# Mutating a minibinder against an acyl carrier protein

The target is an acyl carrier protein from Planctomycetota, or possibly one domain of it.

Target sequence: MALAQEEIFEKVQAALVDALGVDDDEVTRPATLVGDLGAESIDFLDIVFKLEKSFDITIPREELSPEDILTNSQYVQDGVVTADGMAELKRRMPWADLSEFEKSPRVQDFGNLLTVGDLCNYVGSKVGE

Starting binder: MRREYDPEDERLLIDTLLDMYYNGVSEDEFDYSYEYFGERFAGRDERFRRKMREAFDEIYKRMQ

Structure prediction before any mutation:
């Protein structure tokens, strides 16, 4: 269990170093992909491609970016995710730590919440099956 | 110094690339998109243009 998680981290780290041009030691589990590592939209595609190849998995776009939730007026009001929306995000993204996002769940901040650790958890959920 | 381009143009590019990658694309549609976005983003920095080209290359490999 712990060894497999370390192997996942190492491969995710390598993919992020390759895609983003950052140093190994900048890639830590709490680092955010956008805020800390400087990922842009085009980098997101590159990261997904590298992870799919490295782990021999398929990463559906909706699993990492639930646009159907974030654009639904039942789940978002005045740019803020509702209690129903937050429950749905937690159901769809059990691999992600939404605790900080939940404190002030603004849709504009959603793209900035994802950390290296969240990505490792996602990959672990895909390969652990 | 890098400058951001129109967010709507970038969003259209990313959405198009993702659609082609996951849902497939005809050779004619691939060629059109490649030329269109290549011209649209010709003024972007080299890092962005390289990554855009690499994304198209990956999609092309899937078409084979």
């Amino acid at each position: 269990m712990a060894l497999a998680q370390e192997e996942i981290f190492e491969k995710v780290q390598a993919a992020l170093v390759d895609a983003l041009g950052v140093d190994d030691d900048e890639v830590t589990r709490p680092a955010t992909l956008v805020g800390d590592l400087g990922a842009e939209s085009i980098d997101f595609l590159d990261i997904v491609f590298k992870l799919e190849k490295s782990f021999d998995i398929t990463i559906p776009r909706e699993e990492l970016s639930p646009e159907d939730i974030l654009t639904n007026s039942q789940y978002v009001q005045d740019g803020v995710v509702t209690a129903d929306g937050m429950a749905e995000l937690k159901r769809r993204m059990p691999w992600a730590d939404l605790s900080e996002f939940e404190k002030s769940p603004r849709v504009q901040d959603f793209g900035n919440l994802l950390t290296v650790g969240d990505l490792c958890n996602y990959v672990g959920s895909k390969v652990g099956e | 110094m890098r400058r951001e381009y129109d967010p709507e143009d970038e969003r259209l590019l990313i959405d198009t690339l993702l659609d082609m990658y996951y849902n497939g694309v005809s050779e004619d549609e691939f060629d059109y998109s490649y030329e269109y976005f290549g011209e649209r983003f010709a003024g972007r920095d080299e890092r962005f243009r390289r990554k855009m080209r690499e994304a198209f290359d990956e999609i092309y490999k899937r078409m084979q």

Every structure and outcome here is predicted by computation rather than measured.

## 1. E10D+Y21F+K51M

On binder helix 1, E10 grazes target S41, while Y21 lies against target F49 and hydrogen-bonds to E52. On helix 3, K51 contacts target I42, bonds to the A19 backbone and forms salt bridges with D43 and D46. How does E10D+Y21F+K51M fare?

It badly underperforms the starting design in silico, so the start remains the incumbent. The mutant cannot be placed reliably on the target. Losing the lysine's charge and the tyrosine's hydroxyl beside acidic partners is a plausible cause, but the mutations' effects cannot be separated.

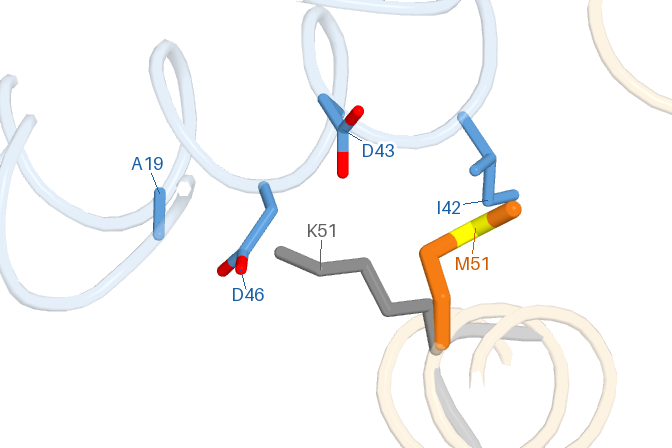
K51M, laid onto the earlier pose beside target A19, I42, D43 and D46, with the old side chain gray, the new one orange and target residues blue. Here and below, any dashes link polar atoms that lie close in one sampled model; the text follows the consensus of the predictions, so the two can differ.

## 2. Y5R

Binder Y5 sits in a loop and has no lasting contact with the target. What does Y5R do?

Predicted binding is about the same, and the incumbent stays. The arginine finds no partner either, which probably explains the indifference. Elsewhere, binder K61 approaches the like-charged target K53 and binder I14 leaves target L45, with no evident net cost.

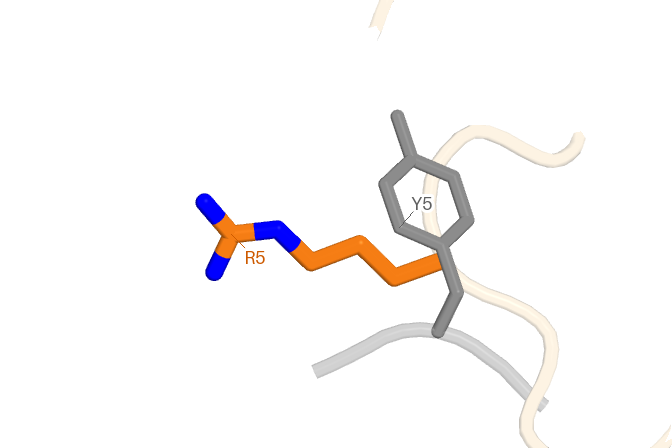
Y5R, with no target residue near enough to draw.

## 3. I14D+Y21M+E58M

Binder I14, on helix 1, nestles against target S41, I42 and L45. Binder Y21 meets target F49 and E52, and E58 on binder helix 3 also touches that phenylalanine. What follows from I14D+Y21M+E58M?

The modelled interaction gets much weaker, and the mutant is dropped. No dependable binding arrangement emerges. Putting a carboxylate against hydrophobic side chains is likely costly, although either methionine could share the blame.

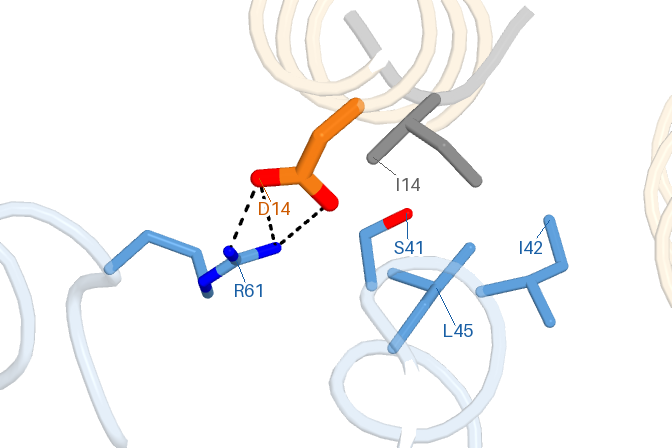
I14D with target S41, I42, L45 and R61.

## 4. K51R

Binder K51 reaches the target's A19 backbone, I42 and the acidic pair D43 and D46. How does K51R, which keeps the positive charge, compare?

This mutant is predicted to bind more weakly, so lysine stays. Its placement is too uncertain to assign contacts. Charge alone seems insufficient: arginine's broad, flat end may fit poorly where lysine's compact amino group serves both backbone and acids.

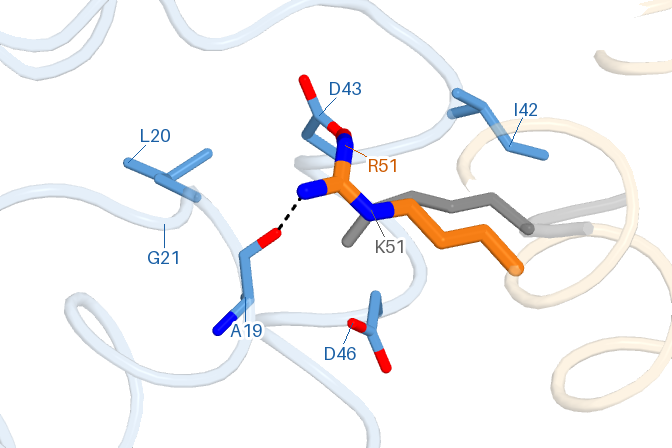
K51R with target A19, L20, G21, I42, D43 and D46.

## 5. Y22D+A55L+E58Q

Binder Y22, on helix 1, rests along target loop residues I59, P60 and R61 and hydrogen-bonds to target E52 and the I59 backbone. On binder helix 3, A55 skims target F49 and E58 leans on it. Where does Y22D+A55L+E58Q land?

It roughly ties the incumbent in silico and is not adopted. Binder D22 disengages, Y21 no longer rests against target E52, and Q58 only brushes target D46. Binder L55, however, spreads across target I42, L45, D46 and F49. That added burial may offset the losses.

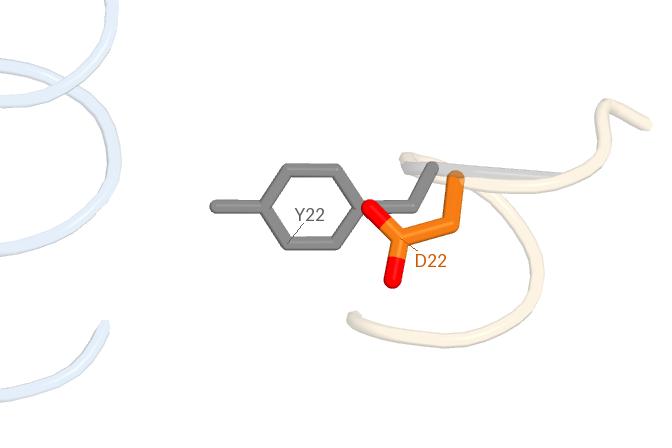
Y22D, with the old binder laid onto the new pose and no target residue near enough to draw.

## 6. R47E

Binder R47, on helix 3, forms a salt bridge with target D43. What happens when R47E reverses its charge?

The mutant is expected to be a weaker binder, and arginine is retained. The glutamate makes no stable contact, and binder K51 loses its bridge to target D46. The acidic patch probably repels the new side chain, unsettling its neighbor as well.

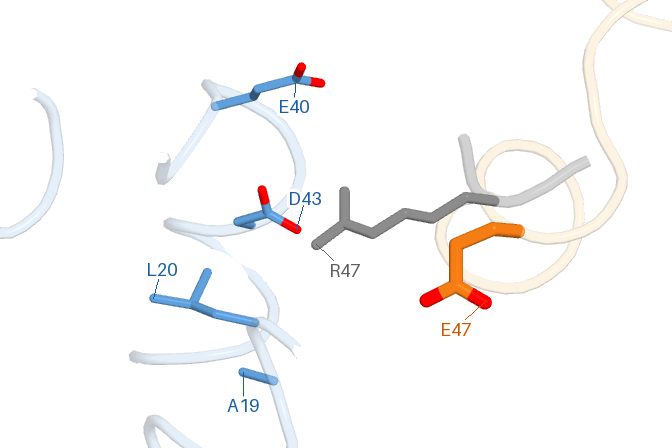
R47E with target A19, L20, E40 and D43.

## 7. L18W

Binder L18, on helix 1, sits against target L45 and R61. What is the effect of the bulkier side chain in L18W?

The mutant is predicted to bind more tightly and becomes the incumbent. Tryptophan keeps both partners and also reaches target V48. Its large ring likely covers more of the hydrophobic helix face than leucine can.

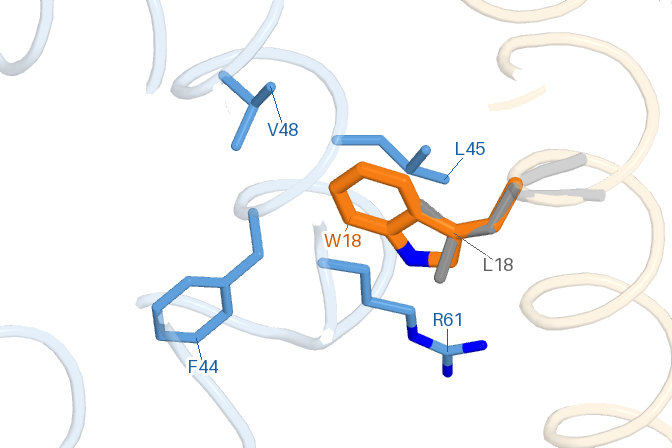
L18W with target F44, L45, V48 and R61.

## 8. R3G+W18F+Y22A

Binder R3 is a loop residue without a regular partner, while W18 covers target L45, V48 and R61. Binder Y22 now touches target P60 and R61 and bonds to the backbone of target I59 and R61. How does R3G+W18F+Y22A compare?

The modelled interaction is essentially unchanged, so the L18W design stays. Binder G3 and A22 hold no contacts, but F18 keeps the tryptophan's partners and adds target F44, and binder E10 gains a hydrogen bond to target S41. Phenylalanine appears workable here, and these gains may balance the missing tyrosine.

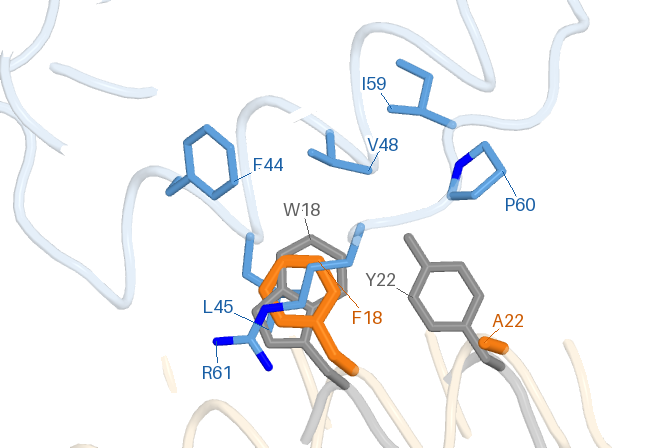
W18F and Y22A with target F44, L45, V48, I59, P60 and R61.

## 9. F48Y+K51H+A55S

Along binder helix 3, F48 presses on target I42, K51 engages target A19, I42, D43 and D46, and A55 grazes target I42 and F49. What comes of F48Y+K51H+A55S?

A much weaker binder is expected, and the incumbent holds. Binder Y48 still meets target I42, and S55 remains marginal. Binder H51 hydrogen-bonds to the target's A19 backbone and D46 but makes no salt bridges. Elsewhere, binder R44 pairs with target E40, while binder Y22 stops leaning on target R61. Histidine is mostly neutral, so lost charge pairing is a likely contributor, though this mutant does not isolate it.

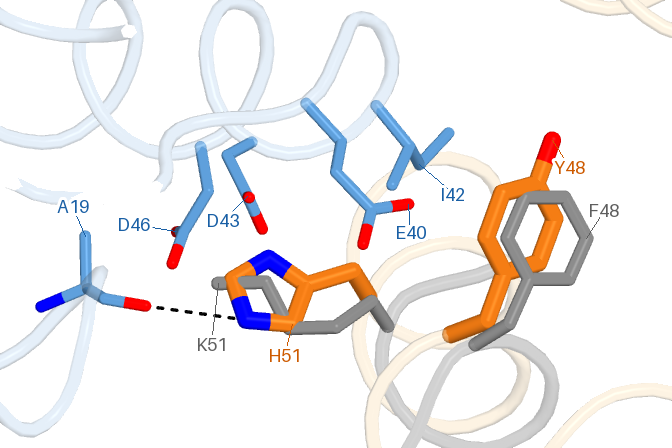
K51H and F48Y with target A19, E40, I42, D43 and D46.

## 10. R3G

Binder R3, in the N-terminal loop, has no persistent contact with the target. What does R3G do alone?

It performs about like the incumbent in silico and is not kept. Glycine makes no lasting contact either, suggesting that this side chain matters little to the interface.

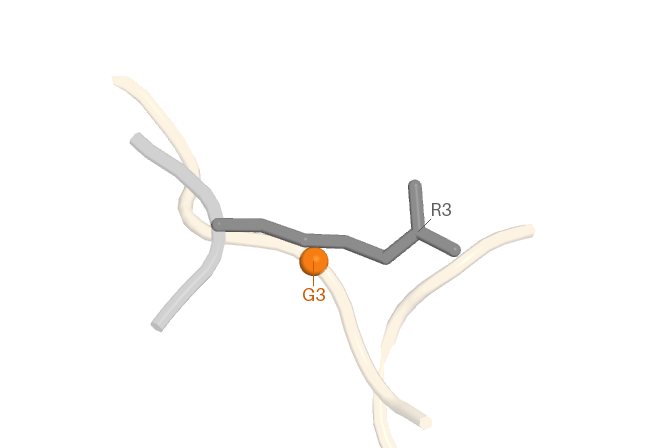
R3G, with no target residue near enough to draw.

## 11. R3G+Y21K+I59V

Binder Y21 lies against target F49 and E52, hydrogen-bonding to the latter. Neither binder R3 nor the binder's own I59, on helix 3, consistently reaches the target. How does R3G+Y21K+I59V fare?

It outperforms the incumbent in silico, and all three mutations are carried forward with L18W. Binder K21 still lies along target F49 and now forms a salt bridge with E52, while binder V59 lightly touches F49. Binder loop residue R44 pairs with target E40, and binder R62 settles against target F49. Lysine plausibly suits this spot by offering a hydrocarbon stem to the ring and a charge to the acid. R3G is neutral alone, but Y21K and I59V cannot be credited separately.

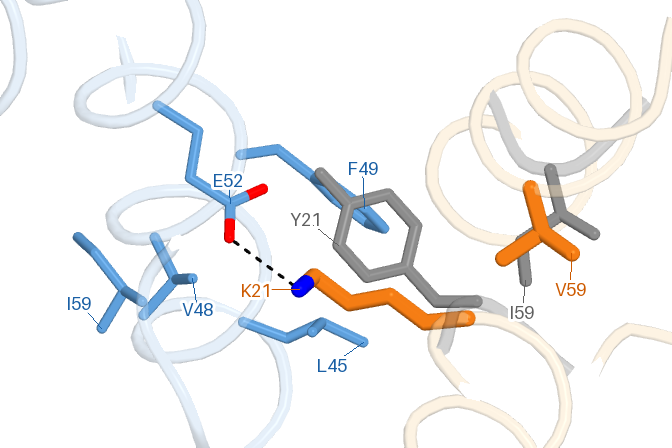
Binder Y21K and I59V with target L45, V48, F49, E52 and I59.

## 12. E27L+D45P+Y60E

Binder E27 is on helix 2, D45 in a loop and Y60 on helix 3, and none has a regular target partner. What does E27L+D45P+Y60E do?

The mutant is predicted to bind far more weakly and is discarded. The new residues also stay off the target, and the bridge from binder R44 to target E40 disappears. The contacts hardly explain so large a drop; the binder's own fold or loop shape may be disturbed.

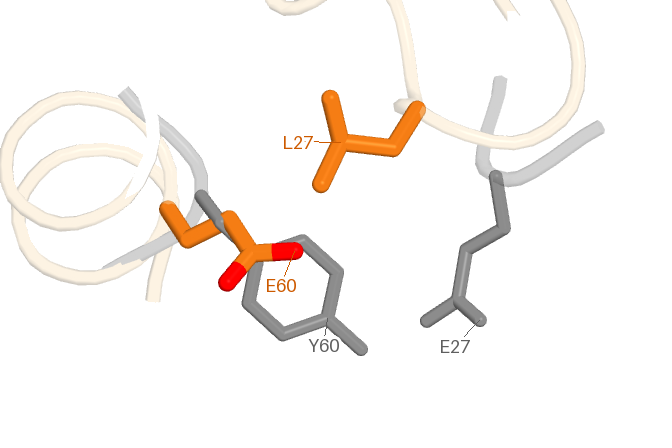
E27L and Y60E, with the old binder laid onto the new pose and no target residue near enough to draw.

## 13. R47E

In the present incumbent, binder R47 bonds to the target's A19 backbone as well as pairing with D43. How does R47E behave in this setting?

Again the modelled interaction gets weaker, and arginine stays. The glutamate disengages, binder R44 loses target E40, and binder K51 loses its bond to target A19 and its close fit against D46. Both tests suggest that an acid here disrupts a wider polar network.

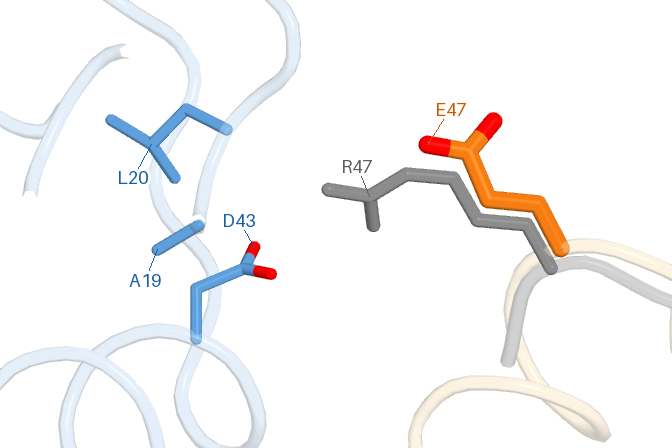
R47E with target A19, L20 and D43.

## 14. R62K

Near the end of binder helix 3, R62 lies against target F49 and forms a salt bridge with E52. What difference does R62K make?

The mutant underperforms in silico, leaving the incumbent in place. Lysine only brushes those partners, and binder K51 fits less closely against target D46. Arginine's longer reach and flat end probably let it engage ring and acid together.

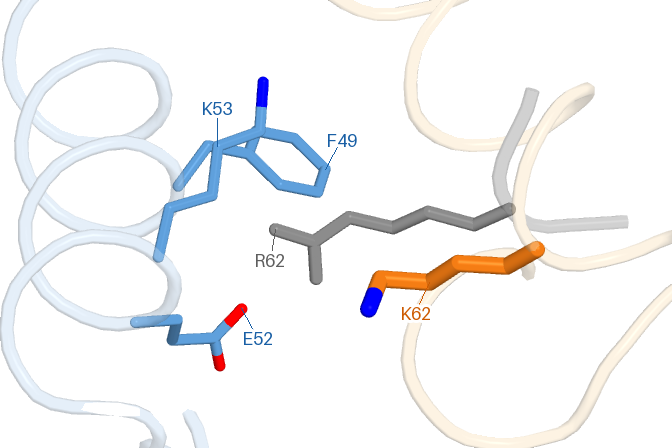
R62K with target F49, E52 and K53.

## 15. E10S+W18G+R47M

Binder E10 sits near the like-charged target E40, W18 now covers target F44, L45, V48 and R61, and R47 holds target A19 and D43. What results from E10S+W18G+R47M?

Predicted binding is far weaker, and the mutant is rejected. It has no trustworthy docked position. Removing the aromatic ring and the arginine's charge likely outweighs any relief from repulsion, and glycine may also loosen helix 1. The individual shares are unknown.

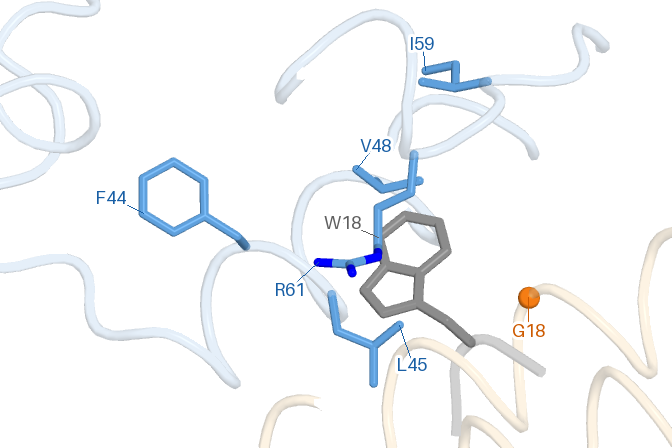
W18G with target F44, L45, V48, I59 and R61.

## 16. K21Y+D57A+R62K

Binder K21 and R62 each contact target F49 and pair with E52, while D57 on binder helix 3 has no stable partner on the target. How does K21Y+D57A+R62K compare?

It underperforms by a wide margin in silico and is not adopted. Binder Y21 touches target L45 and F49 and hydrogen-bonds to E52, binder K62 turns to target D46, and A57 stays clear. Binder R44 loses target E40, and binder K51 sits less snugly on target D46. R62K is unfavorable alone, and giving up the other salt bridge to target E52 may compound the loss, though D57A could contribute.

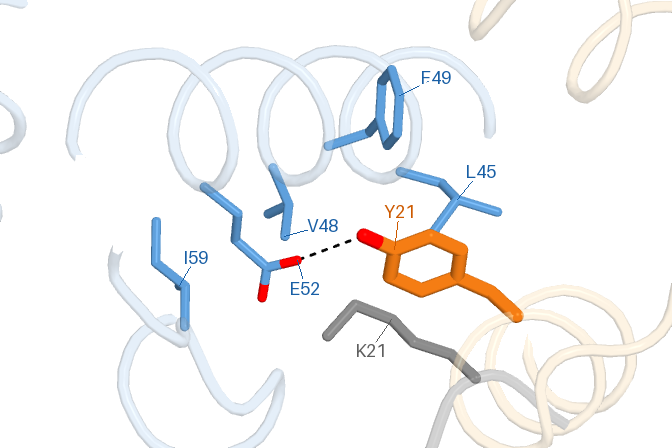
K21Y with target L45, V48, F49, E52 and I59.

## What this target wants from a binder

The best design is mutant 11, which carries R3G+L18W+Y21K+I59V. It is expected to be a much stronger binder than the start, and its interface is modelled with confidence.

Final binder: MRGEYDPEDERLLIDTLWDMKYNGVSEDEFDYSYEYFGERFAGRDERFRRKMREAFDEVYKRMQ

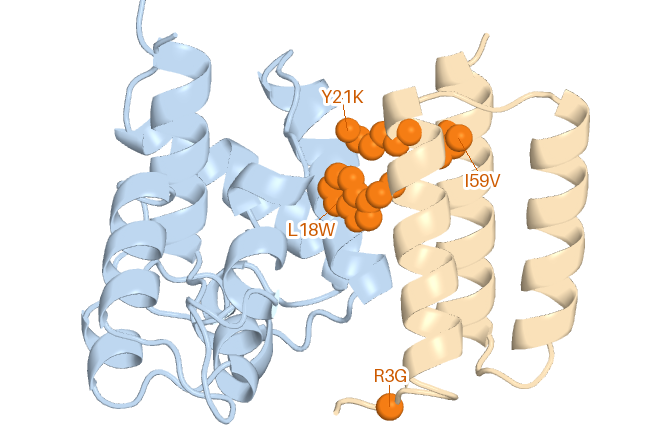
The final complex, with the target pale blue, the binder pale orange and side chains that differ from the start as orange spheres.

The predictions favor a hydrophobic center flanked by positive charges. Binder I14, L17 and F48 cover target I42 and L45, and an aromatic residue at binder position 18 extends that cover to target F44 and V48. L18W is the only mutation that improves predicted binding on its own.

On one flank, binder R44, R47 and K51 meet target E40, D43 and D46. On the other, binder K21 and R62 lie against target F49 and pair with E52. Shape appears to matter alongside charge, since lysine is preferred at binder position 51 and arginine at 62. Binder D15 and E58 complement target R61 and K53, respectively. Binder positions 3 and 5 tolerate the changes tried, and Y22 can be replaced, at least when other contacts are gained.

The predictions argue against an acid at binder position 47 and against swapping lysine and arginine at 51 or 62. Less directly, the combined mutants warn against a neutral residue at 51, an acid at 14, glycine at 18, and drastic changes to residues that may support the binder's fold without touching the target.